# Redesigning an antibody Fv against Burkholderiales Cas2

The binder covered a surface of the CRISPR-associated endonuclease Cas2 where helices, strands and loops present a mixture of acidic, basic and aromatic side chains. All structures and outcomes described here were computed rather than measured.

Target sequence: MALYFLSYDVRKANNYEELYSELEKFKAVNVLESVWSFERNHTTAAELREHFKRFVKPNDGMLVIKATEWASQSLDGKPPTPASWA

Starting antibody: VH: QVQLQESGPGLVKPSETLSLTCTVSGGSLRSSYPSWIRQPPGKGLEWIGYIFRRRNRNYNPSLKSRVTISVDTAKNQFSLNLNSVTAADTAVYYCARRSLSYSDSSGEYYREVVWGQGTPVTVSS VL: DIVMTQSPLSLPVTPGEPASMSCRSSQSDSDPLAPELLDWYLQKPGQSPQLLIYLVSDRASGVSDRFSGSGSGTNFTLKISRVEAEDVGVYYCMQRKKGRRTFGPGTKVDIK

Here is the predicted structure of the unmutated complex.
């Protein structure tokens, strides 16, 4: 399992329910207002970005990061911790 | 432990507005779906709506024209306003919170959904 | 609007025996990469509902392994491997697609 962060820039409409529903299917944690984190095997940041871009508008910003380390202050939700990081 | 408690009047006159508040203790309203659900007497559960962050409100289409859900993060509370009530709005009203932050000391992933005890509301003249 | 149906609406059970109930949605999730957003709740007599199963088959924290969920597309099943007296109540399925939440009508489980 690898750890990914997905961040987006909410620029237009108030309706991102399709994006949120898809992230919930990935068991994603809402870490900060526009930052989500999840674990996934056998994929890449590019593949995940290609997958998730279908749930936002073309002018929305989106960034997917495969993490090797993270640090935080005052998160709204804690990222999942991959078992391989132990 | 996260706990939710509904508060508000138990009797509302037809055509008036039903106003309920849910107070959350032991957890944050951030990274969650504060939600309202109701159950008419002897009937099943009916989802009313939720709010996610300040931008995303989703309401049951059959109620959408009459419903407003709001959040007060400073008080760790969220509210339901249902306008123009009729006898058909008589029900037990539940608040609920679906967490989008996970904690699993065993290393297993899970989601937490906590419901209030429910508050009965009667719409009657 | 998505419509959820459940069968049977009433399910008499005998303690120690298995039980099974089904849930059908009018729309399916066409994404093969992730499980469906379908949950199961139990409402015991006089209590608030409680989450049993989420994402079709994942048990919520503290839920007995006697409960299992399965299904795909539009058809989903909840099974109890051995019914206990504490399992009495109404079982609701709920879909969580596209920001909407729709409950089924419930399956009422009673001891015979």
């Amino acid at each position: 399992m690898a750890l990914y962060f997905l961040s987006y820039d909410v620029r237009k409409a108030n309706n991102y329910e399709e994006l949120y529903s898809e992230l919930e299917k990935f068991k994603a944690v809402n870490v900060l207002e526009s930052v989500w984190s999840f674990e996934r095997n056998h994929t890449t940041a590019a593949e995940l970005r290609e997958h998730f871009k279908r749930f936002v508008k073309p002018n929305d910003g989106m960034l997917v990061i495969k993490a090797t380390e993270w640090a935080s202050q005052s998160l709204d939700g804690k990222p999942p911790t991959p078992a391989s990081w132990a | 432990q996260v706990q939710l408690q509904e508060s508000g009047p138990g009797l509302v006159k037809p055509s008036e507005t039903l106003s309920l508040t849910c107070t959350v203790s032991g957890g944050s309203l951030r990274s969650s779906y504060p939600s309202w659900i109701r159950q008419p007497p002897g009937k099943g559960l009916e989802w009313i709506g939720y709010i996610f962050r300040r931008r995303n409100r989703n309401y049951n289409p059959s109620l959408k024209s009459r419903v407003t859900i709001s959040v007060d993060t400073a008080k760790n509370q969220f509210s339901l306003n249902l306008n123009s009530v009729t006898a058909a709005d008589t029900a037990v009203y539940y608040c609920a919170r679906r967490s989008l932050s996970y904690s699993d000391s065993s290393g297993e992933y899970y989601r937490e959904v906590v419901w209030g005890q429910g508050t009965p509301v009667t719409v009657s003249s | 609007d998505i419509v959820m149906t459940q069968s049977p609406l009433s399910l008499p059970v005998t303690p120690g025996e298995p039980a099974s109930m089904s849930c059908r949605s009018s729309q399916s999730d066409s994404d093969p990469l992730a499980p469906e957003l379908l949950d199961w709740y139990l409402q015991k007599p006089g209590q608030s509902p409680q989450l049993l199963i989420y994402l079709v088959s994942d048990r919520a924290s503290g839920v007995s392994d006697r409960f299992s969920g399965s299904g795909s597309g539009t058809n989903f099943t909840l099974k109890i491997s051995r019914v206990e007296a504490e399992d009495v109540g109404v079982y609701y399925c709920m879909q969580r697609k596209k920001g909407r939440r729709t409950f089924g009508p419930g399956t009422k489980v009673d001891i015979k």

Numbering runs sequentially along each chain. Binder residues are labelled heavy-chain or light-chain; unlabelled residues belong to the target.

## 1. Round one

Heavy-chain S31F and R57L were combined with light-chain D58R. The serine had hydrogen-bonded to Asn30 and Asp76, the arginine had grazed Glu17, and the aspartate had paired with Lys27. Predicted affinity stood far below that of the starting design, which remained the current lead. No reliable pose emerged, although crowding by phenylalanine and repulsion from Lys27 were plausible causes.

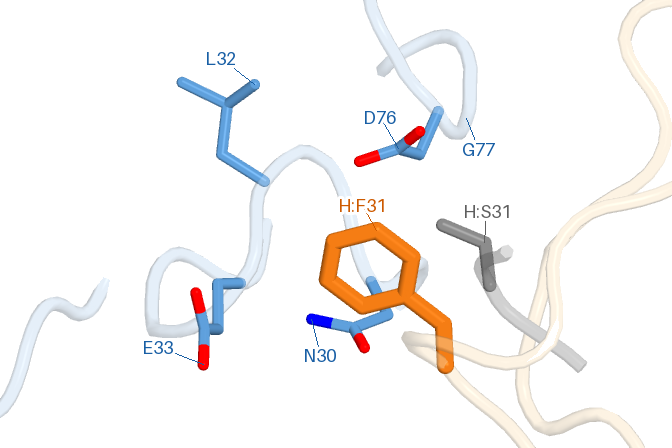
Heavy-chain S31F near Asn30 and Asp76, with the old side chain gray, the new one orange and target residues blue. Here and below, any dashes link polar atoms that lie close in one sampled model; only those that persist from model to model count as bonds in the text.

## 2. Round two

Heavy-chain R53I accompanied light-chain P35L. The CDR-H2 arginine had hydrogen-bonded to Asn30, touched Glu33 and formed a salt bridge with Asp76; the proline had brushed Lys25. This binder was predicted to engage Cas2 less tightly than the current lead. Isoleucine made no lasting contact, and the leucine's packing against Lys25 and Lys27 apparently failed to compensate.

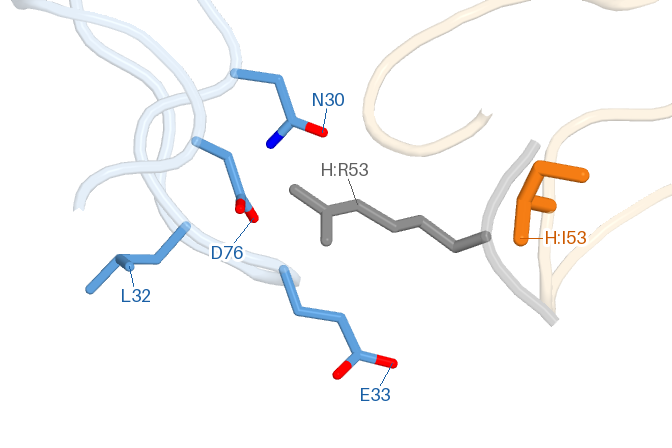
Heavy-chain R53I beside Asn30, Glu33 and Asp76.

## 3. Round three

Heavy-chain Y33W replaced a CDR-H1 tyrosine hydrogen-bonded to Glu24, while heavy-chain R53N replaced the arginine contacting Asn30, Glu33 and Asp76. Modelled binding improved, and this became the current lead. In a shifted pose, tryptophan packed against Tyr20 and Trp36, while asparagine hydrogen-bonded to Asn30 and the Glu33 backbone. Aromatic packing and a shorter polar side chain may both have contributed.

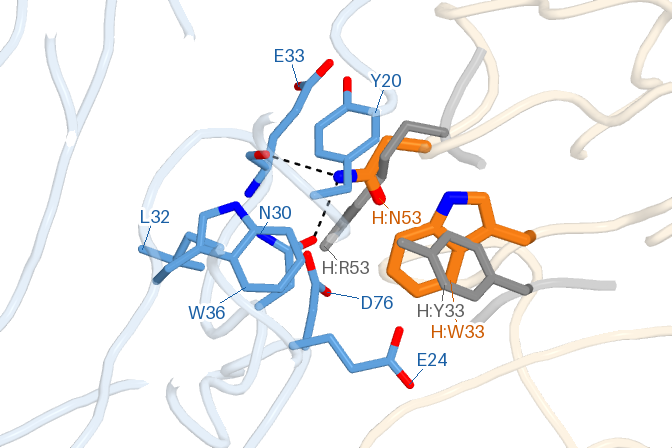
Heavy-chain Y33W and R53N among Tyr20, Glu24, Asn30, Glu33 and Trp36.

## 4. Round four

Heavy-chain R57T and V113A and light-chain D31R altered residues that lacked steady target contacts. Predicted recognition was better, and all three changes were carried forward. Only the new CDR-L1 arginine reached Cas2, pairing with Glu22 and packing against Phe55. This charge match was the likeliest explanation, despite nearby Lys25 and Arg54, but it was not tested alone.

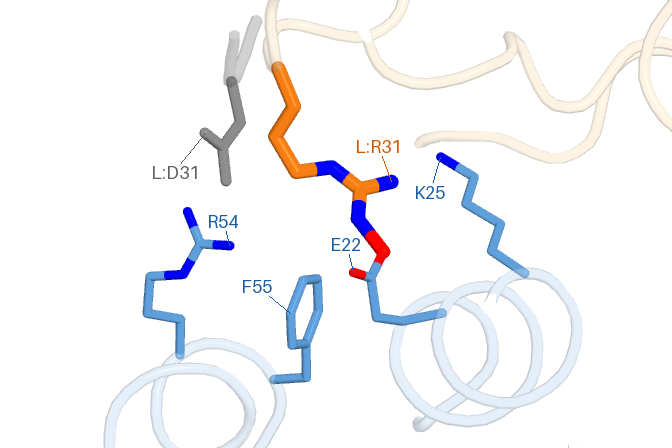
Light-chain D31R near Glu22, Lys25, Arg54 and Phe55, with the old binder overlaid on the new pose.

## 5. Round five

Heavy-chain Y109F was paired with light-chain A34L. The CDR-H3 tyrosine had packed along Lys27, Ala28 and Val29 and hydrogen-bonded to the Ala28 backbone; the alanine had grazed Lys25. The computed outcome was a large decline, and the lead was kept. Phenylalanine lost Ala28, while leucine packed against Lys25 and Phe26. Heavy-chain Ser31, Phe52 and Asn53 also lost interactions with Asn30, which may have mattered more.

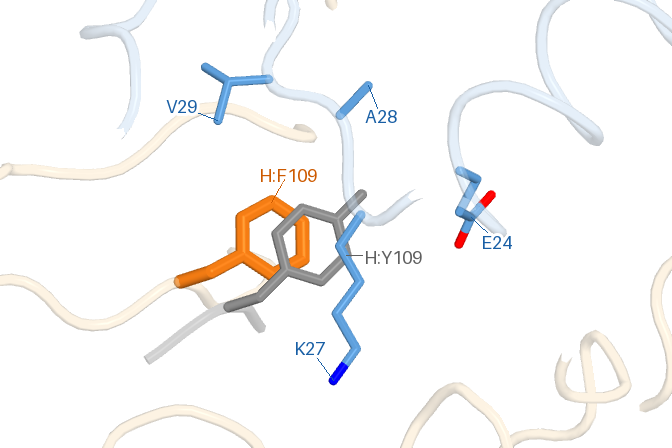
Heavy-chain Y109F alongside Lys27, Ala28 and Val29.

## 6. Round six

Heavy-chain S31L joined light-chain R31D and R101P. The serine had hydrogen-bonded to Asn30, and the arginines had paired with Glu22 and Glu17, respectively. These changes were expected to weaken the complex greatly and were discarded. Leucine still touched Asn30 and Asp76, but both salt bridges vanished and the aspartate faced Glu22, suggesting an electrostatic penalty.

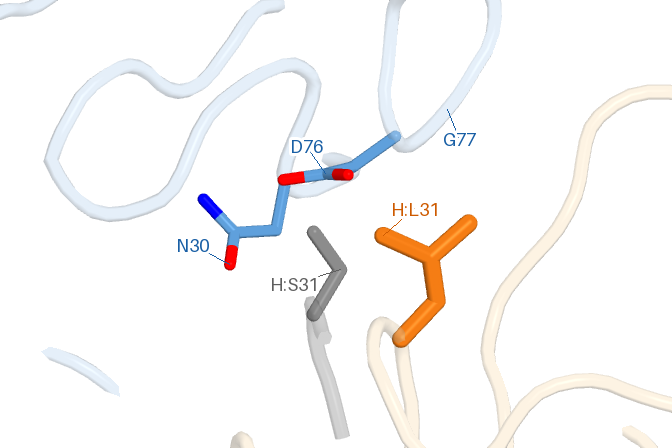
Heavy-chain S31L next to Asn30 and Asp76.

## 7. Round seven

Heavy-chain S31D and Y102N were made with light-chain K98R. The serine had contacted Asn30 and Asp76, the tyrosine had lain against Lys27, Val29 and Pro80, and the lysine's backbone had hydrogen-bonded to Glu18. Predicted affinity fell far below that of the current lead. Without a trustworthy pose, repulsion from Asp76 and lost aromatic packing remained conjectures.

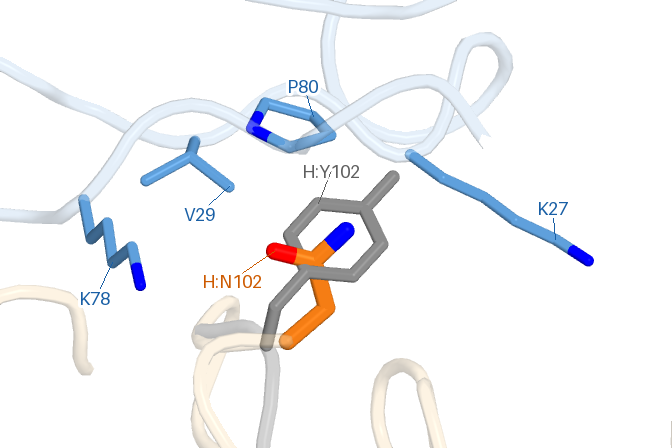
Heavy-chain Y102N near Lys27, Val29 and Pro80.

## 8. Round eight

Heavy-chain N53L replaced the asparagine bonded to Asn30 and Glu33, and light-chain R96Q replaced an arginine paired with Glu24. The modelled binder held Cas2 less tightly than the current lead. Glutamine hydrogen-bonded to Ser21 and Glu24, whereas leucine merely packed against Glu33. As in round two, a hydrophobic side chain seemed ill-suited to this polar site.

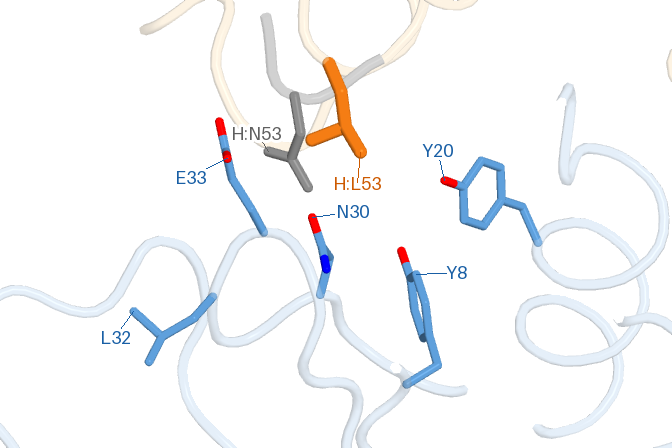
Heavy-chain N53L beside Asn30 and Glu33.

## 9. Round nine

Heavy-chain F52L, N56G and Y109D were introduced together. The phenylalanine had packed against Tyr20, Asn30 and Trp36, the asparagine had hydrogen-bonded to Tyr20, and the tyrosine had covered Lys27 through Val29. Computed binding deteriorated sharply, leaving the lead unchanged. The pose shifted: leucine retained only Tyr20, glycine grazed Asn15, and aspartate found no stable partner. Diminished aromatic packing probably contributed.

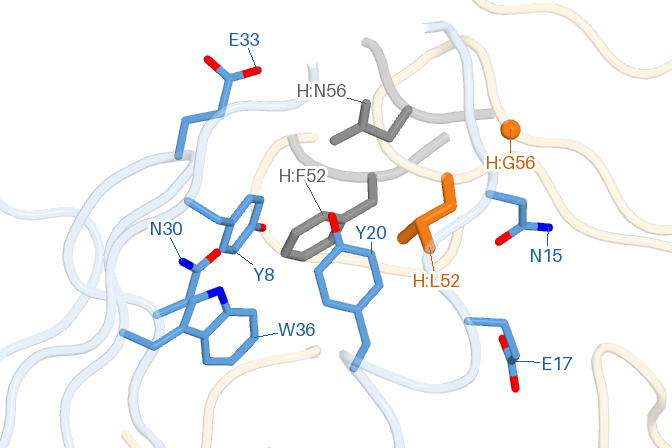
Heavy-chain F52L and N56G near Asn15, Tyr20, Asn30 and Trp36.

## 10. Round ten

Heavy-chain S31A was added to the round-five pair, heavy-chain Y109F and light-chain A34L. The outgoing serine had contacted Asn30 and Asp76, the tyrosine Lys27 through Val29, and the alanine, faintly, Lys25. Predicted recognition was better, making this the current lead.

The new alanine packed against Asn30 and Asp76, phenylalanine against Lys27, and leucine against Lys25 and Phe26. Because only S31A distinguished this variant from round five, it accounted for the reversal in this background. A small side chain may have fitted without needing to satisfy a hydroxyl group, though the contacts did not explain so large a difference.

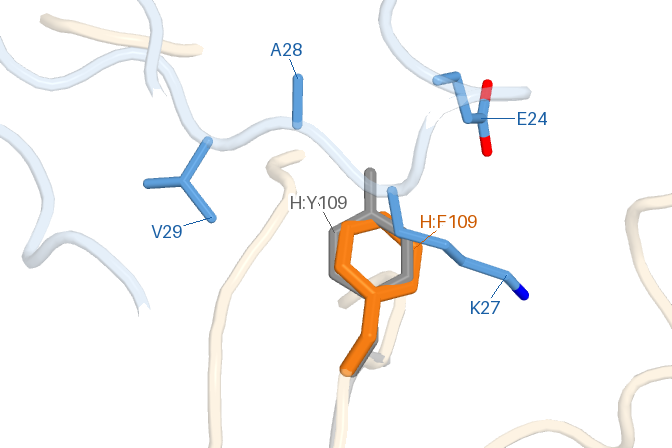
Heavy-chain Y109F beside Glu24, Lys27, Ala28 and Val29.

## 11. Round eleven

Heavy-chain L100D and F109G replaced CDR-H3 residues that had packed against Glu24 and Lys27, respectively. The predicted result was a steep decline from the current lead. Aspartate only skimmed Ala28, Val29, Asn30 and Trp36, and glycine made no steady contact. Lost hydrophobic bulk and an added negative charge near Glu24 were likely liabilities.

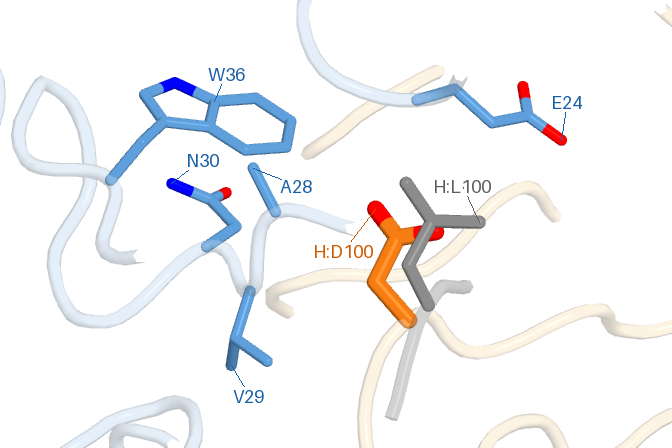
Heavy-chain L100D among Glu24, Val29, Asn30 and Trp36.

## 12. Round twelve

Heavy-chain G107N altered a glycine with no steady contact, while light-chain R96S replaced the arginine paired with Glu24. The pair was expected to leave the complex about as strong as before and was not retained. Asparagine reached Pro80 and hydrogen-bonded to the Thr81 backbone; serine grazed Glu17 and Ser21. Either the salt bridge was dispensable or the new contacts offset its loss.

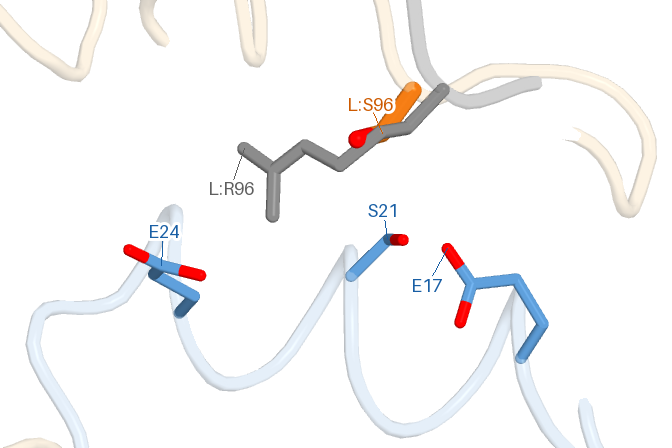
Light-chain R96S near Glu17, Ser21 and Glu24.

## 13. Round thirteen

Heavy-chain P34L and R54G were combined with light-chain P35A. Only the light-chain proline had touched Cas2, lightly, at Lys25. Modelled affinity stood far below that of the current lead. The replacements added no direct contacts, so these offered little explanation. The pose shifted, however, suggesting that removing prolines and introducing glycine had disturbed the loops.

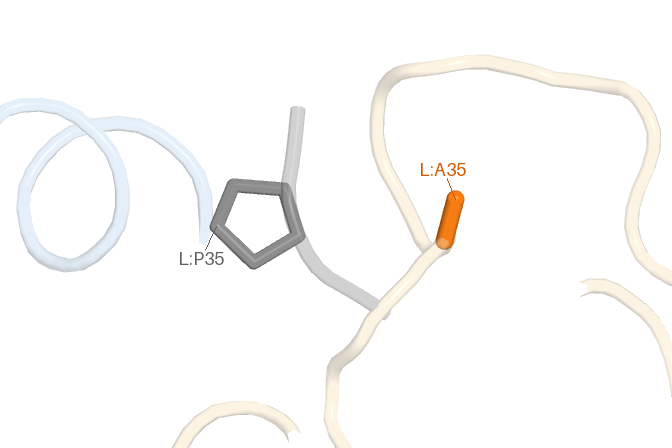
Light-chain P35A, with the old binder overlaid on the new pose and no target residue near enough to draw.

## 14. Round fourteen

Heavy-chain L100N and G107N accompanied light-chain P35A. The leucine had packed against Glu24, the glycine had lacked steady contacts, and the proline had brushed Lys25. This binder was predicted to engage Cas2 much less tightly than the current lead. Heavy-chain Asn107 again reached Pro80 and Thr81, but heavy-chain Asn100 made only glancing contacts and the alanine lost Lys25. Poorer hydrophobic packing or altered loop shape could have been responsible.

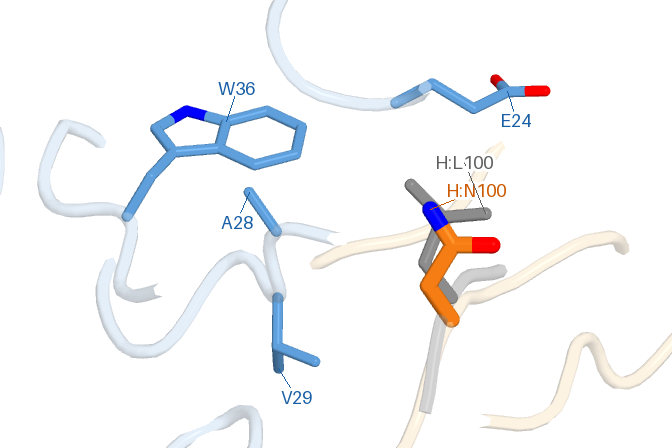
Heavy-chain L100N near Glu24, Ala28, Val29 and Trp36.

## 15. Round fifteen

Heavy-chain N53S and L100T were made with light-chain L55F. The asparagine had hydrogen-bonded to Asn30 and Glu33, and both leucines had packed against Glu24. Computed binding deteriorated greatly, and the changes were dropped. Threonine contacted Val29, Asn30 and Trp36, and phenylalanine added Lys27, but serine merely grazed Glu33. It was probably too short to replace asparagine, and packing around Tyr20 also diminished.

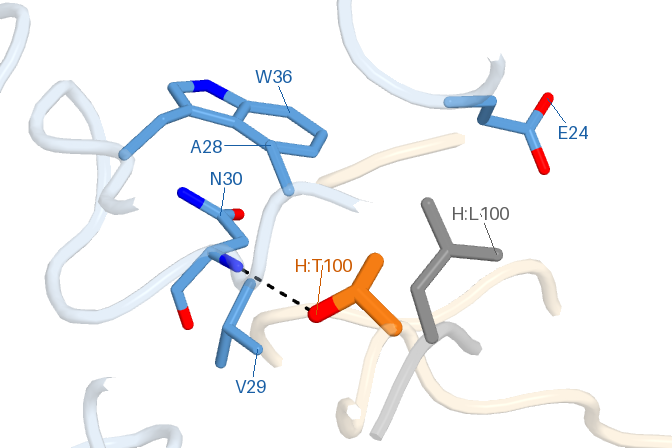
Heavy-chain L100T among Glu24, Val29, Asn30 and Trp36.

## What the target favored

The round-ten design was the best overall, with a confidently modelled interface and far better predicted binding than the start. It carried heavy-chain S31A, Y33W, R53N, R57T, Y109F and V113A, and light-chain D31R and A34L.

Final antibody: VH: QVQLQESGPGLVKPSETLSLTCTVSGGSLRASWPSWIRQPPGKGLEWIGYIFNRRNTNYNPSLKSRVTISVDTAKNQFSLNLNSVTAADTAVYYCARRSLSYSDSSGEFYREAVWGQGTPVTVSS VL: DIVMTQSPLSLPVTPGEPASMSCRSSQSDSRPLLPELLDWYLQKPGQSPQLLIYLVSDRASGVSDRFSGSGSGTNFTLKISRVEAEDVGVYYCMQRKKGRRTFGPGTKVDIK

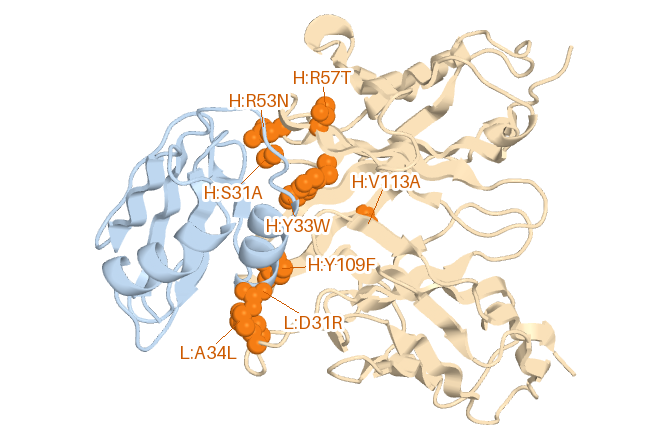
The final complex, with the target pale blue, the binder pale orange and changed side chains as orange spheres.

Although grouped changes left most individual contributions uncertain, the predictions favored aromatic residues at heavy-chain 33, 50 and 52 around Tyr20 and Trp36, and at heavy-chain 102 and 109 beside Lys27. They also favored alanine at heavy-chain 31, asparagine at heavy-chain 53 bonding to Asn30 and Glu33, and leucine at heavy-chain 100. Complementary charges completed the modelled interface: light-chain Arg31 and Arg101 faced Glu22 and Glu17, heavy-chain Arg111 faced Glu24, and light-chain Asp29 and Asp58 faced Lys25 and Lys27.

The predictions disfavored variants with bulky or acidic residues at heavy-chain 31, hydrophobic or very short ones at heavy-chain 53, or polar ones at heavy-chain 100. They likewise argued against removing interface aromatics, placing aspartate beside Glu22, or replacing light-chain Pro35.